# Mutating a minibinder against a MurR/RpiR family regulator

The target was a MurR/RpiR family transcriptional regulator from an unclassified Rhodococcus, or possibly one domain of it.

Target sequence: MTPSERRVAEVCLERSGDVAWGSVADLAARSRTSSATVVRACRSLGYAGFRHLRGALLEELGASARESPPRRQVGPASAADVLRSTFADMSEGLRKTLGALDPVAVDRAVRLLAAADVVLVLGNGRSAPLAMASAALFVQAGRRTQAPADAFVQKLTASRLLRPNVVLAVSCSGQNPSTLDAVEAARATGRASVVGLSCRAESALIESSDIGIVVPGGEPVSVLATLMSLQIASFSLTTESFDG

Starting minibinder: MSEKRRKIVTKVFKQLLRSLYEFYVSVVEYLKKNGASDEEIEEVYKAFQELIKSLIRFYNEFIS

In silico complex, binder last:
């Protein structure tokens, strides 16, 4: 193994997380060498190439995730400390959410979303950015999606839904009046199913929904991860249907 | 879940993780420009690595 190849190996051992998510060029730059040397180093380490090495590192990270609970804790208020503690809080929130999600409710929500012709996404106040992010994910997946920001337009749009359609309503408190008004308008048509996502099990939104999904703790990253997972799973069912 | 469906879901999830890594790179660049020590940046890296592990765990448990 040449000195350059040894530097690549050392970066892979010391910075496996960075290597797992980076390109050949990123590893070459970090190791102060060429892409050709990176490929040779991967082969010296027993891999067919960089893609094989990166796949192995990703699998190792997945196994570690199953075994290790996230670490936490508090430091002084530097920008680095705030960012570190924010990432740690996100990790803990994801762990708690995954343990608390009701798999029956999730499966039912995924099936409704997959079968929907149009998805109407609702969110107001602090939940509005989460609703908009969710709508973008549905649009990227090729779903016909509406996500009006204005409460009057939300209620009007909901009152005009036709079958088969789904309302995806996001309210962390589960009590937002504008969100509840639009949900009620959709339900009054008798033509739409409502999937409600709240951070509180005992809330008006959950009680008004056909399927209630509860994300306890209410961290924005946990709500967004749940919304993304619903979109991903519903896309998988839609693709299978077209193939089949 | 069929193998074809699992492959599509995994591809979309990998795109999400790549976007988060690009955000993390931007965070590190910001911290370096604002005088964070190498030790501080290493602690942010460790916390980000744990976040990625938590997302992988979330994904694996959600789709199984």
């Amino acid at each position: 193994m040449t000195p350059s190849e040894r530097r690549v190996a050392e970066v892979c051992l010391e910075r496996s997380g960075d290597v797992a998510w980076g390109s050949v060029a990123d590893l070459a730059a970090r190791s102060r060498t060429s892409s050709a040397t990176v490929v040779r180093a991967c082969r010296s380490l027993g891999y067919a190439g960089f893609r094989h090495l990166r796949g192995a590192l990703l699998e190792e990270l997945g196994a570690s995730a199953r075994e290790s609970p996230p670490r936490r804790q508090v430091g002084p208020a530097s920008a680095a400390d705030v960012l570190r503690s924010t990432f740690a809080d996100m990790s803990e929130g994801l762990r708690k959410t995954l343990g608390a999600l009701d798999p029956v409710a999730v499966d039912r929500a995924v099936r409704l979303l997959a079968a929907a012709d149009v998805v109407l996404v609702l969110g107001n106040g602090r939940s509005a950015p989460l609703a908009m992010a969710s709508a973008a994910l549905f649009v990227q997946a090729g779903r016909r999606t509406q996500a009006p920001a204005d409460a009057f337009v939300q209620k009007l749009t909901a009152s005009r839904l036709l079958r088969p359609n789904v309302v995806l309503a996001v309210s962390c408190s589960g009590q937002n009046p504008s969100t509840l008004d639009a949900v009620e308008a959709a339900r009054a048509t008798g033509r739409a199913s409502v999937v409600g996502l709240s951070c509180r099990a005992e809330s008006a939104l959950i009680e008004s929904s056909d399927i209630g999904i509860v994300v306890p703790g209410g961290e924005p990253v946990s709500v967004l991860a749940t919304l993304m997972s619903l979109q991903i799973a519903s896309f998988s069912l839609t693709t299978e249907s077209f193939d089949g | 879940m069929s193998e074809k469906r699992r492959k599509i879901v995994t591809k979309v999830f990998k795109q999400l993780l790549r976007s988060l890594y690009e955000f993390y790179v931007s965070v590190v660049e910001y911290l370096k420009k604002n005088g964070a020590s190498d030790e501080e940046i290493e602690e942010v890296y460790k916390a980000f690595q744990e976040l990625i592990k938590s997302l992988i765990r979330f994904y694996n448990e959600f789709i199984s």

All structures and binding effects described here were predicted by computer, and none was measured.

Mutant 1. The starting binder, the first reference, received L17I in helix 1 and E50Q and L51D in helix 2. Predicted affinity went down. Neither design could be placed reliably on the target, so no contact explained the result. The mutations were discarded.

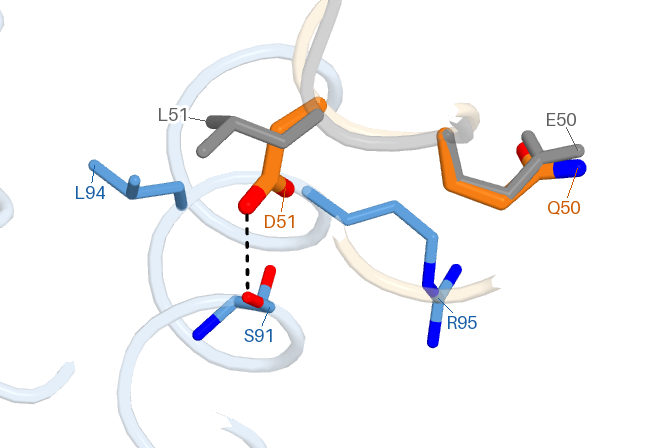
Binder mutations L51D and E50Q near target S91, L94 and R95, with the old binder laid onto the new pose, old side chains in gray, new ones in orange and target residues in blue. In every panel, a dashed line is a polar contact in that particular model; the text follows the consensus of the predictions, so the two can differ.

Mutant 2. Under R18K and S19M in helix 1 and F48Y and E61F in helix 2, predicted binding improved. A defined pose now emerged. Binder Y48 lay against target F87, and binder F61 met target L98, P103 and V106, a nonpolar patch that should suit a phenyl ring better than a charged glutamate. Binder K18 and M19 made no consistent contact. The aromatic residues were thus the likelier contributors, although neither was tested alone. This mutant became the reference.

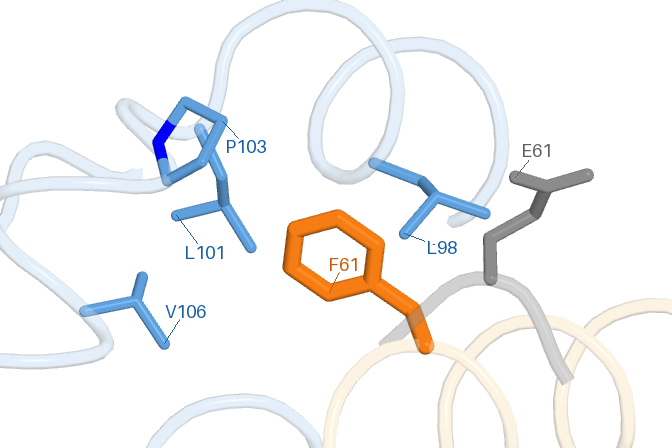
Binder mutation E61F with target L98, L101, P103 and V106.

Mutant 3. Relative to the reference, R5H in helix 1 with E43G and F61W in helix 2 made the modelled interaction weaker. The pose became uncertain again. In the reference, binder R5 had hydrogen-bonded to the backbone of target S236 and touched T239 and F242, while binder E43 rested on target R84. Histidine has less reach than arginine, glycine tends to destabilize helices, and tryptophan may have been too large for the patch that held binder F61. Any of these could have mattered, and none was kept.

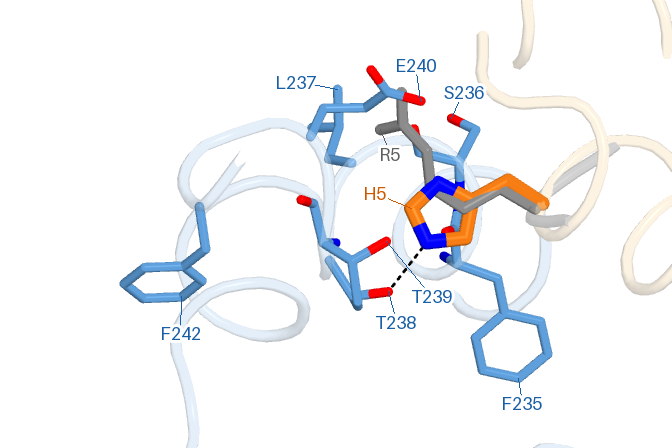
Binder mutation R5H beside target residues F235 to E240 and F242.

Mutant 4. The binder was altered by S54D in helix 2, and its predicted grip on the target tightened. The serine had only touched target L94. The aspartate kept that contact, formed a hydrogen bond with target S91 and made a salt bridge with target R95. A carboxylate between a hydroxyl and a positive side chain probably accounted for the gain. Elsewhere, binder Y24 and V27 reached target F87, and binder E40 no longer sat near the like-charged target D81. S54D was carried forward.

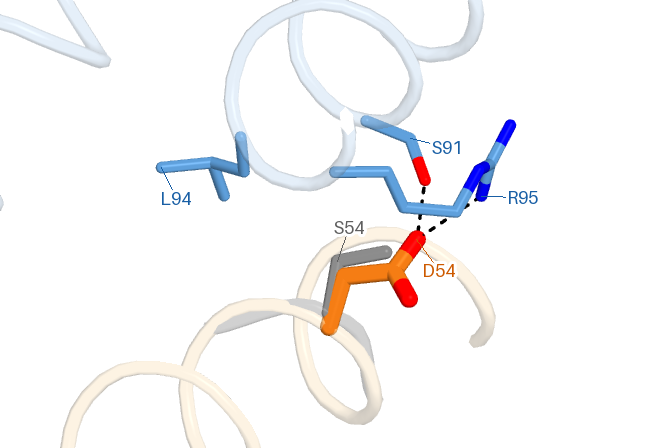
Binder mutation S54D with target S91, L94 and R95.

Mutant 5. Following F13Y and V27G, both in helix 1, the binder was predicted to bind much more strongly. Binder F13 had only grazed target I232, whereas the tyrosine settled against it. Binder V27 had contacted target L83 and F87, but the glycine hardly reached L83. Removing the valine may have let the helix sit differently, since binder R5, I8 and L16 gained contacts with target F235, A141 and A225, respectively. The effects of the two mutations could not be separated, and both entered the reference.

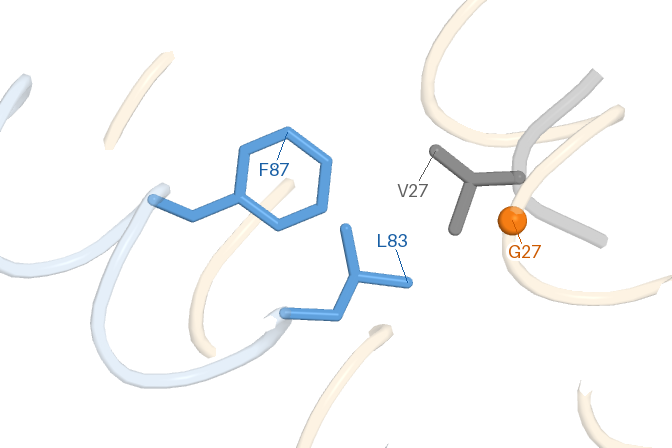
Binder mutation V27G with target L83 and F87.

Mutant 6. In silico, V9I in helix 1 lowered affinity for the target. The valine had touched target I232 and F235, but the larger isoleucine touched only I232. Binder I8 and L16 also lost their new contacts, suggesting that the extra bulk nudged the helix in this pose. A new hydrogen bond from binder Y13 to target S229 apparently did not compensate. The reference kept V9.

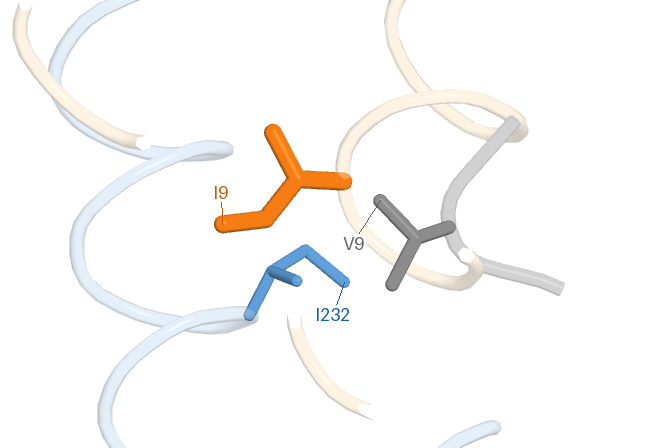
Binder mutation V9I at target I232, with the old binder laid onto the new pose.

Mutant 7. Predicted affinity for the variant carrying L31V, in helix 1, went down. The valine retained the leucine's contacts with target A79 and A80 and added L83, so local packing did not explain the drop. The cost may have arisen elsewhere: binder R5, I8 and L16 lost the contacts gained in mutant 5, and binder E40, although now hydrogen-bonded to target S78, again approached the negative target D81. The reference was unchanged.

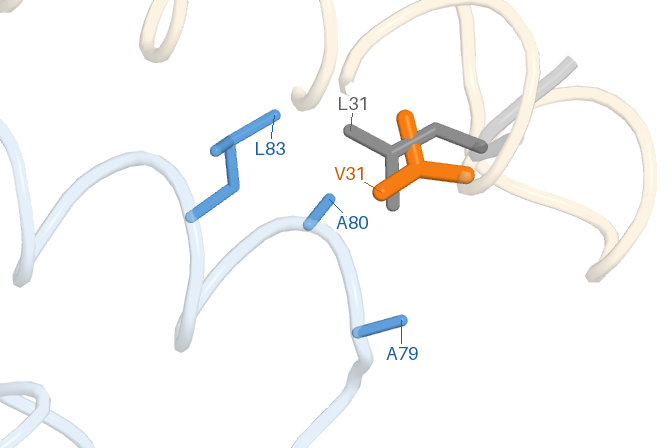
Binder mutation L31V with target A79, A80 and L83, the old binder laid onto the new pose.

Mutant 8. With V12A and L31V in helix 1 and Y59R in helix 2, computed binding improved. The pose shifted. Binder A12 still met target I232, and binder V31 met target A79 and A80. Binder Y59 had only brushed target A225, M228 and S229, and the arginine had no steady partner. Binder I8 now reached target I232, while binder Y13 lay against target M228 and hydrogen-bonded to S229. Because L31V alone had been unfavorable, the gain seemed to need V12A, Y59R or both, perhaps to make room for the new seating. All three were retained.

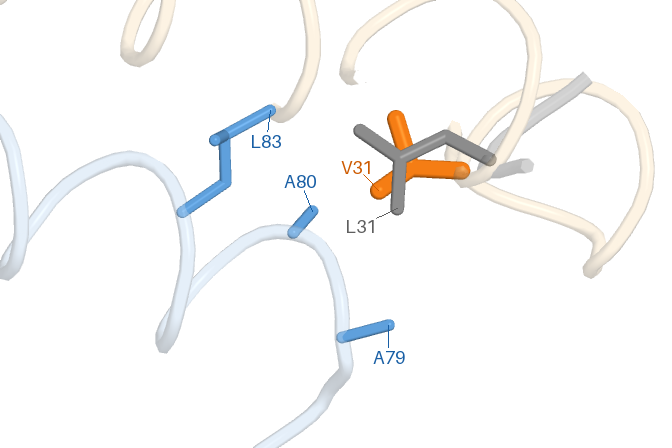
Binder mutation L31V with target A79, A80 and L83.

Mutant 9. Compared with the reference, V9I and F23Y, both in helix 1, strengthened the predicted interaction. Binder I9 now spanned target I232 and A233, where the valine had reached only I232. Binder Y23 kept the phenylalanine's contacts with target L83 and F87, and binder Y30 gained target A79. The shifted pose may have accommodated isoleucine better than the pose of mutant 6 had, or F23Y may have supplied the benefit. This pair was carried forward.

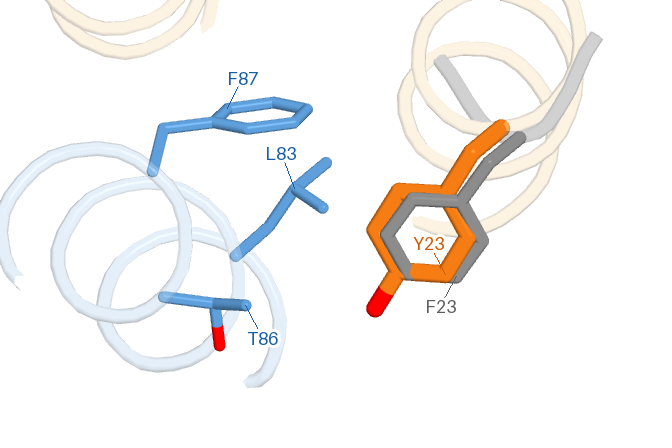
Binder mutation F23Y with target L83, T86 and F87.

Mutant 10. The binder was altered by Y13G in helix 1 and E40V in helix 2, and its modelled grip loosened greatly. Glycine could replace neither the tyrosine's packing against target M228 nor its hydrogen bond to target S229. Binder V40 scarcely reached target A80, which the glutamate had contacted. The pose moved, drawing binder K4 and R5 off target S236 and bringing binder R5, I8 and I9 to target F235. Loss of the tyrosine was a plausible main cause, though it was not isolated. Both mutations were dropped.

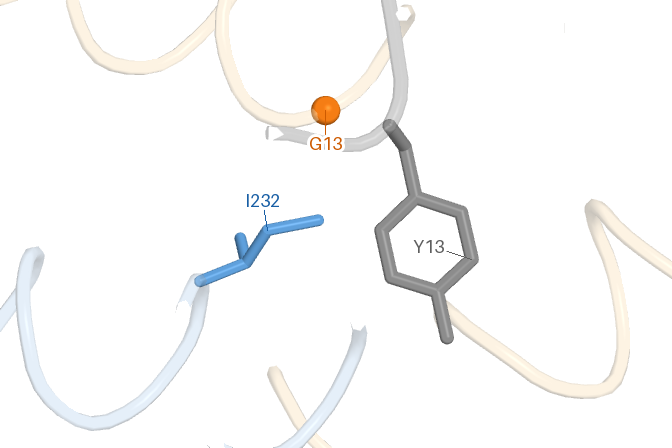
Binder mutation Y13G near target I232, with the old binder laid onto the new pose.

Mutant 11. Following V44M and L51S in helix 2, the binder was expected to bind more weakly. Binder V44 had fitted among target A80, L83, R84 and F87, and the longer, more flexible methionine lost F87. Binder S51 still touched target F87 and M90 but lost S91, and its small polar side chain probably covered this largely hydrophobic surface less well than leucine. The reference stood.

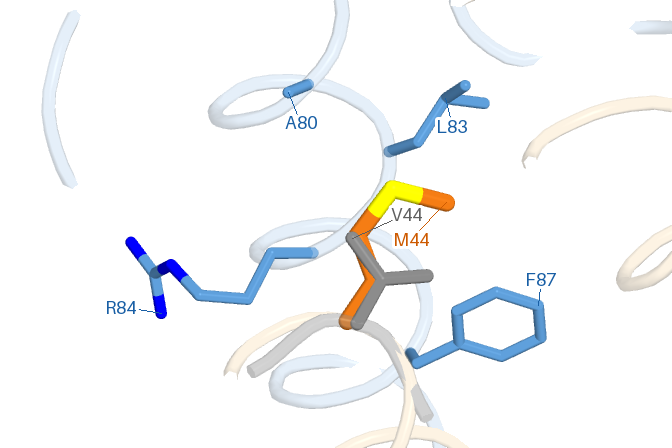
Binder mutation V44M with target A80, L83, R84 and F87.

Mutant 12. In silico, I8V, Y13H and L16F in helix 1, together with L51F in helix 2, reduced affinity. Both phenylalanines made fuller contact than the leucines had: binder F16 lay against target M228, and binder F51 added target L94 and V221. However, the pose shifted. Binder residue 8 moved from target I232 to F235, binder H13 touched target I232 without the tyrosine's hydrogen bond to S229, and binder I9 lost target I232 and A233. The added bulk apparently did not offset the disturbance to helix 1, and the set was discarded.

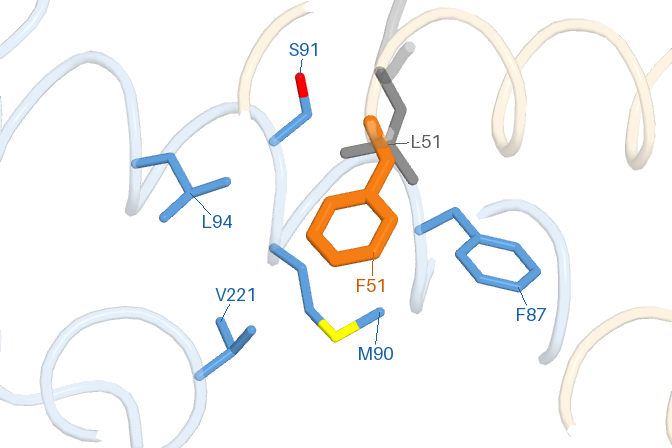
Binder mutation L51F with target F87, M90, S91, L94 and V221.

Mutant 13. Predicted affinity for the variant with R5I in helix 1 and F62Y in helix 2 fell sharply. Binder F62 had sat among target L101, V106 and S229. The tyrosine lost V106, possibly because its hydroxyl was poorly accommodated there. Binder I5 touched target F235 instead of the arginine's partner, S236, and binder K4, I8 and I9 also lost contacts. Both ends of the binder chain were affected, and neither mutation was kept.

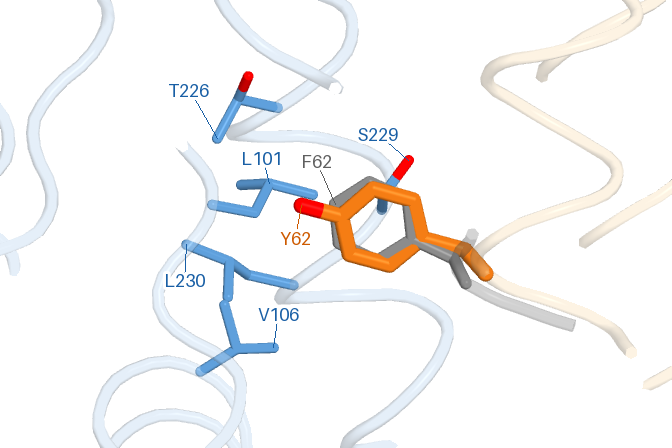
Binder mutation F62Y with target L101, V106, T226, S229 and L230.

Mutant 14. Under R5T and M19V in helix 1 and F62M in helix 2, predicted binding was impaired. Binder T5 stayed on target S236 and added a hydrogen bond to it, while binder residue 19 remained without a steady partner. Binder M62 kept target S229 but lost L101 and V106, and neighboring binder F61 also lost V106. Thinner packing at this hydrophobic patch may have outweighed the polar gains, which included a bond from binder Y13 to the backbone of target A225. The reference was retained.

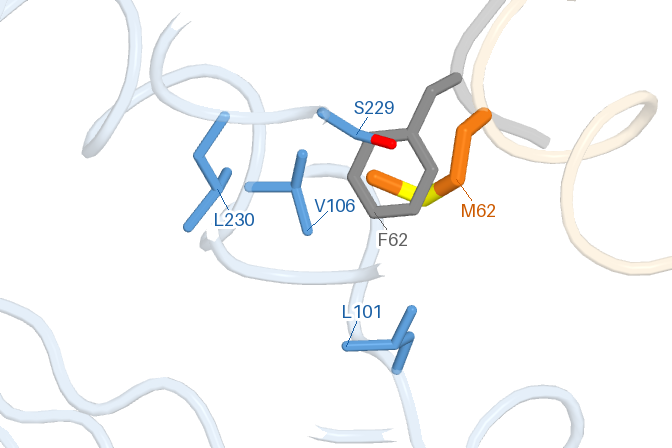
Binder mutation F62M with target L101, V106, S229 and L230.

Mutant 15. Relative to the reference, R5V in helix 1 and F62L in helix 2 made the computed interaction far weaker. Binder V5 still touched target S236, but binder L62 left target L101 and V106 and only skimmed S229. Binder F61 again lost target V106. Every replacement of binder F62 had lost V106, suggesting that the phenyl ring's shape mattered beyond its hydrophobicity. Each had also come with a change at binder R5 and loss of the contact between binder K4 and target S236, so the cause remained shared or uncertain. These mutations were set aside.

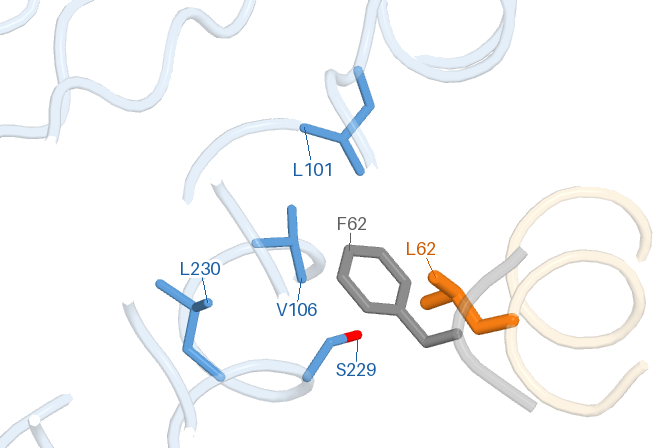
Binder mutation F62L with target L101, V106, S229 and L230.

Mutant 16. The binder was altered by L51I in helix 2, which loosened its predicted grip. Isoleucine kept target F87 and M90 but lost S91, and binder A47 lost target R84. Binder E50 gained a salt bridge with target R95, but binder R57 came close to that same positive charge. Because the two isomers differ in where they branch, leucine's shape probably fitted this site better. L51 was kept.

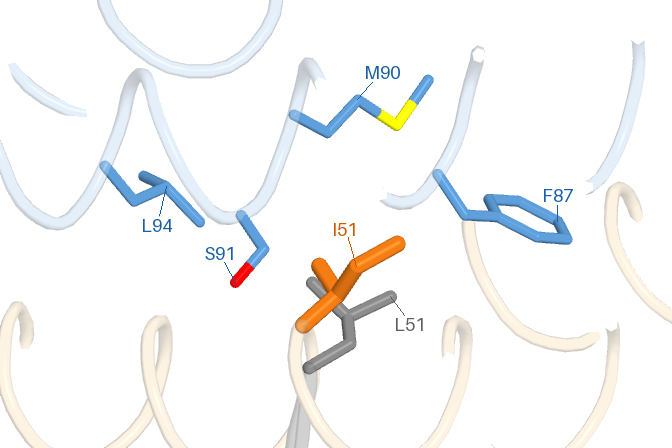
Binder mutation L51I with target F87, M90, S91 and L94.

The best design overall was mutant 9, which had a confidently modelled interface and was predicted to bind far better than the start. It carried V9I, V12A, F13Y, R18K, S19M, F23Y, V27G, L31V, F48Y, S54D, Y59R and E61F.

Final sequence: MSEKRRKIITKAYKQLLKMLYEYYVSGVEYVKKNGASDEEIEEVYKAYQELIKDLIRFRNFFIS

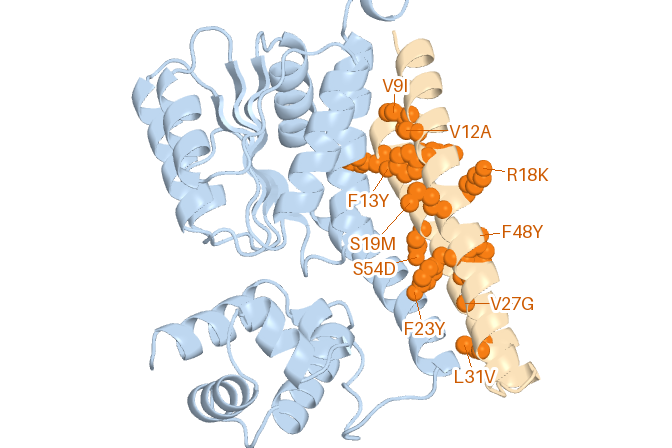
The final complex, with the target in pale blue, the binder in pale orange and side chains that differ from the start as orange spheres.

Against this target, the predictions favored a mostly hydrophobic face across both binder helices, with a few well-placed polar groups. On helix 2, they favored phenylalanines at 58, 61 and 62 over the target patch formed by L94, L98, L101, P103 and V106, although F58 was never varied. They also favored a compact valine at 44 and leucine at 51 beside target F87, and aspartate at 54 to pair with target S91 and R95. On helix 1, the preferred design placed I8, I9 and a small A12 around target I232, tyrosine at 13 against target M228 and S229, and K4 and R5 at target S236. Binder Y23, Y24 and Y48 covered target F87, with glycine at 27 nearby and V31 against target A79, A80 and L83.

The predictions disfavored mutants that replaced binder L51, removed Y13, or changed R5 together with F61 or F62, and possibly those that brought like charges near target D81 or R95. Only the preferences at 51 and 54 rested on single mutations without a contrary result. V9I and L31V were each unfavorable alone yet belonged to the best design, so the side chain favored at a position could depend on the rest of the binder and its pose.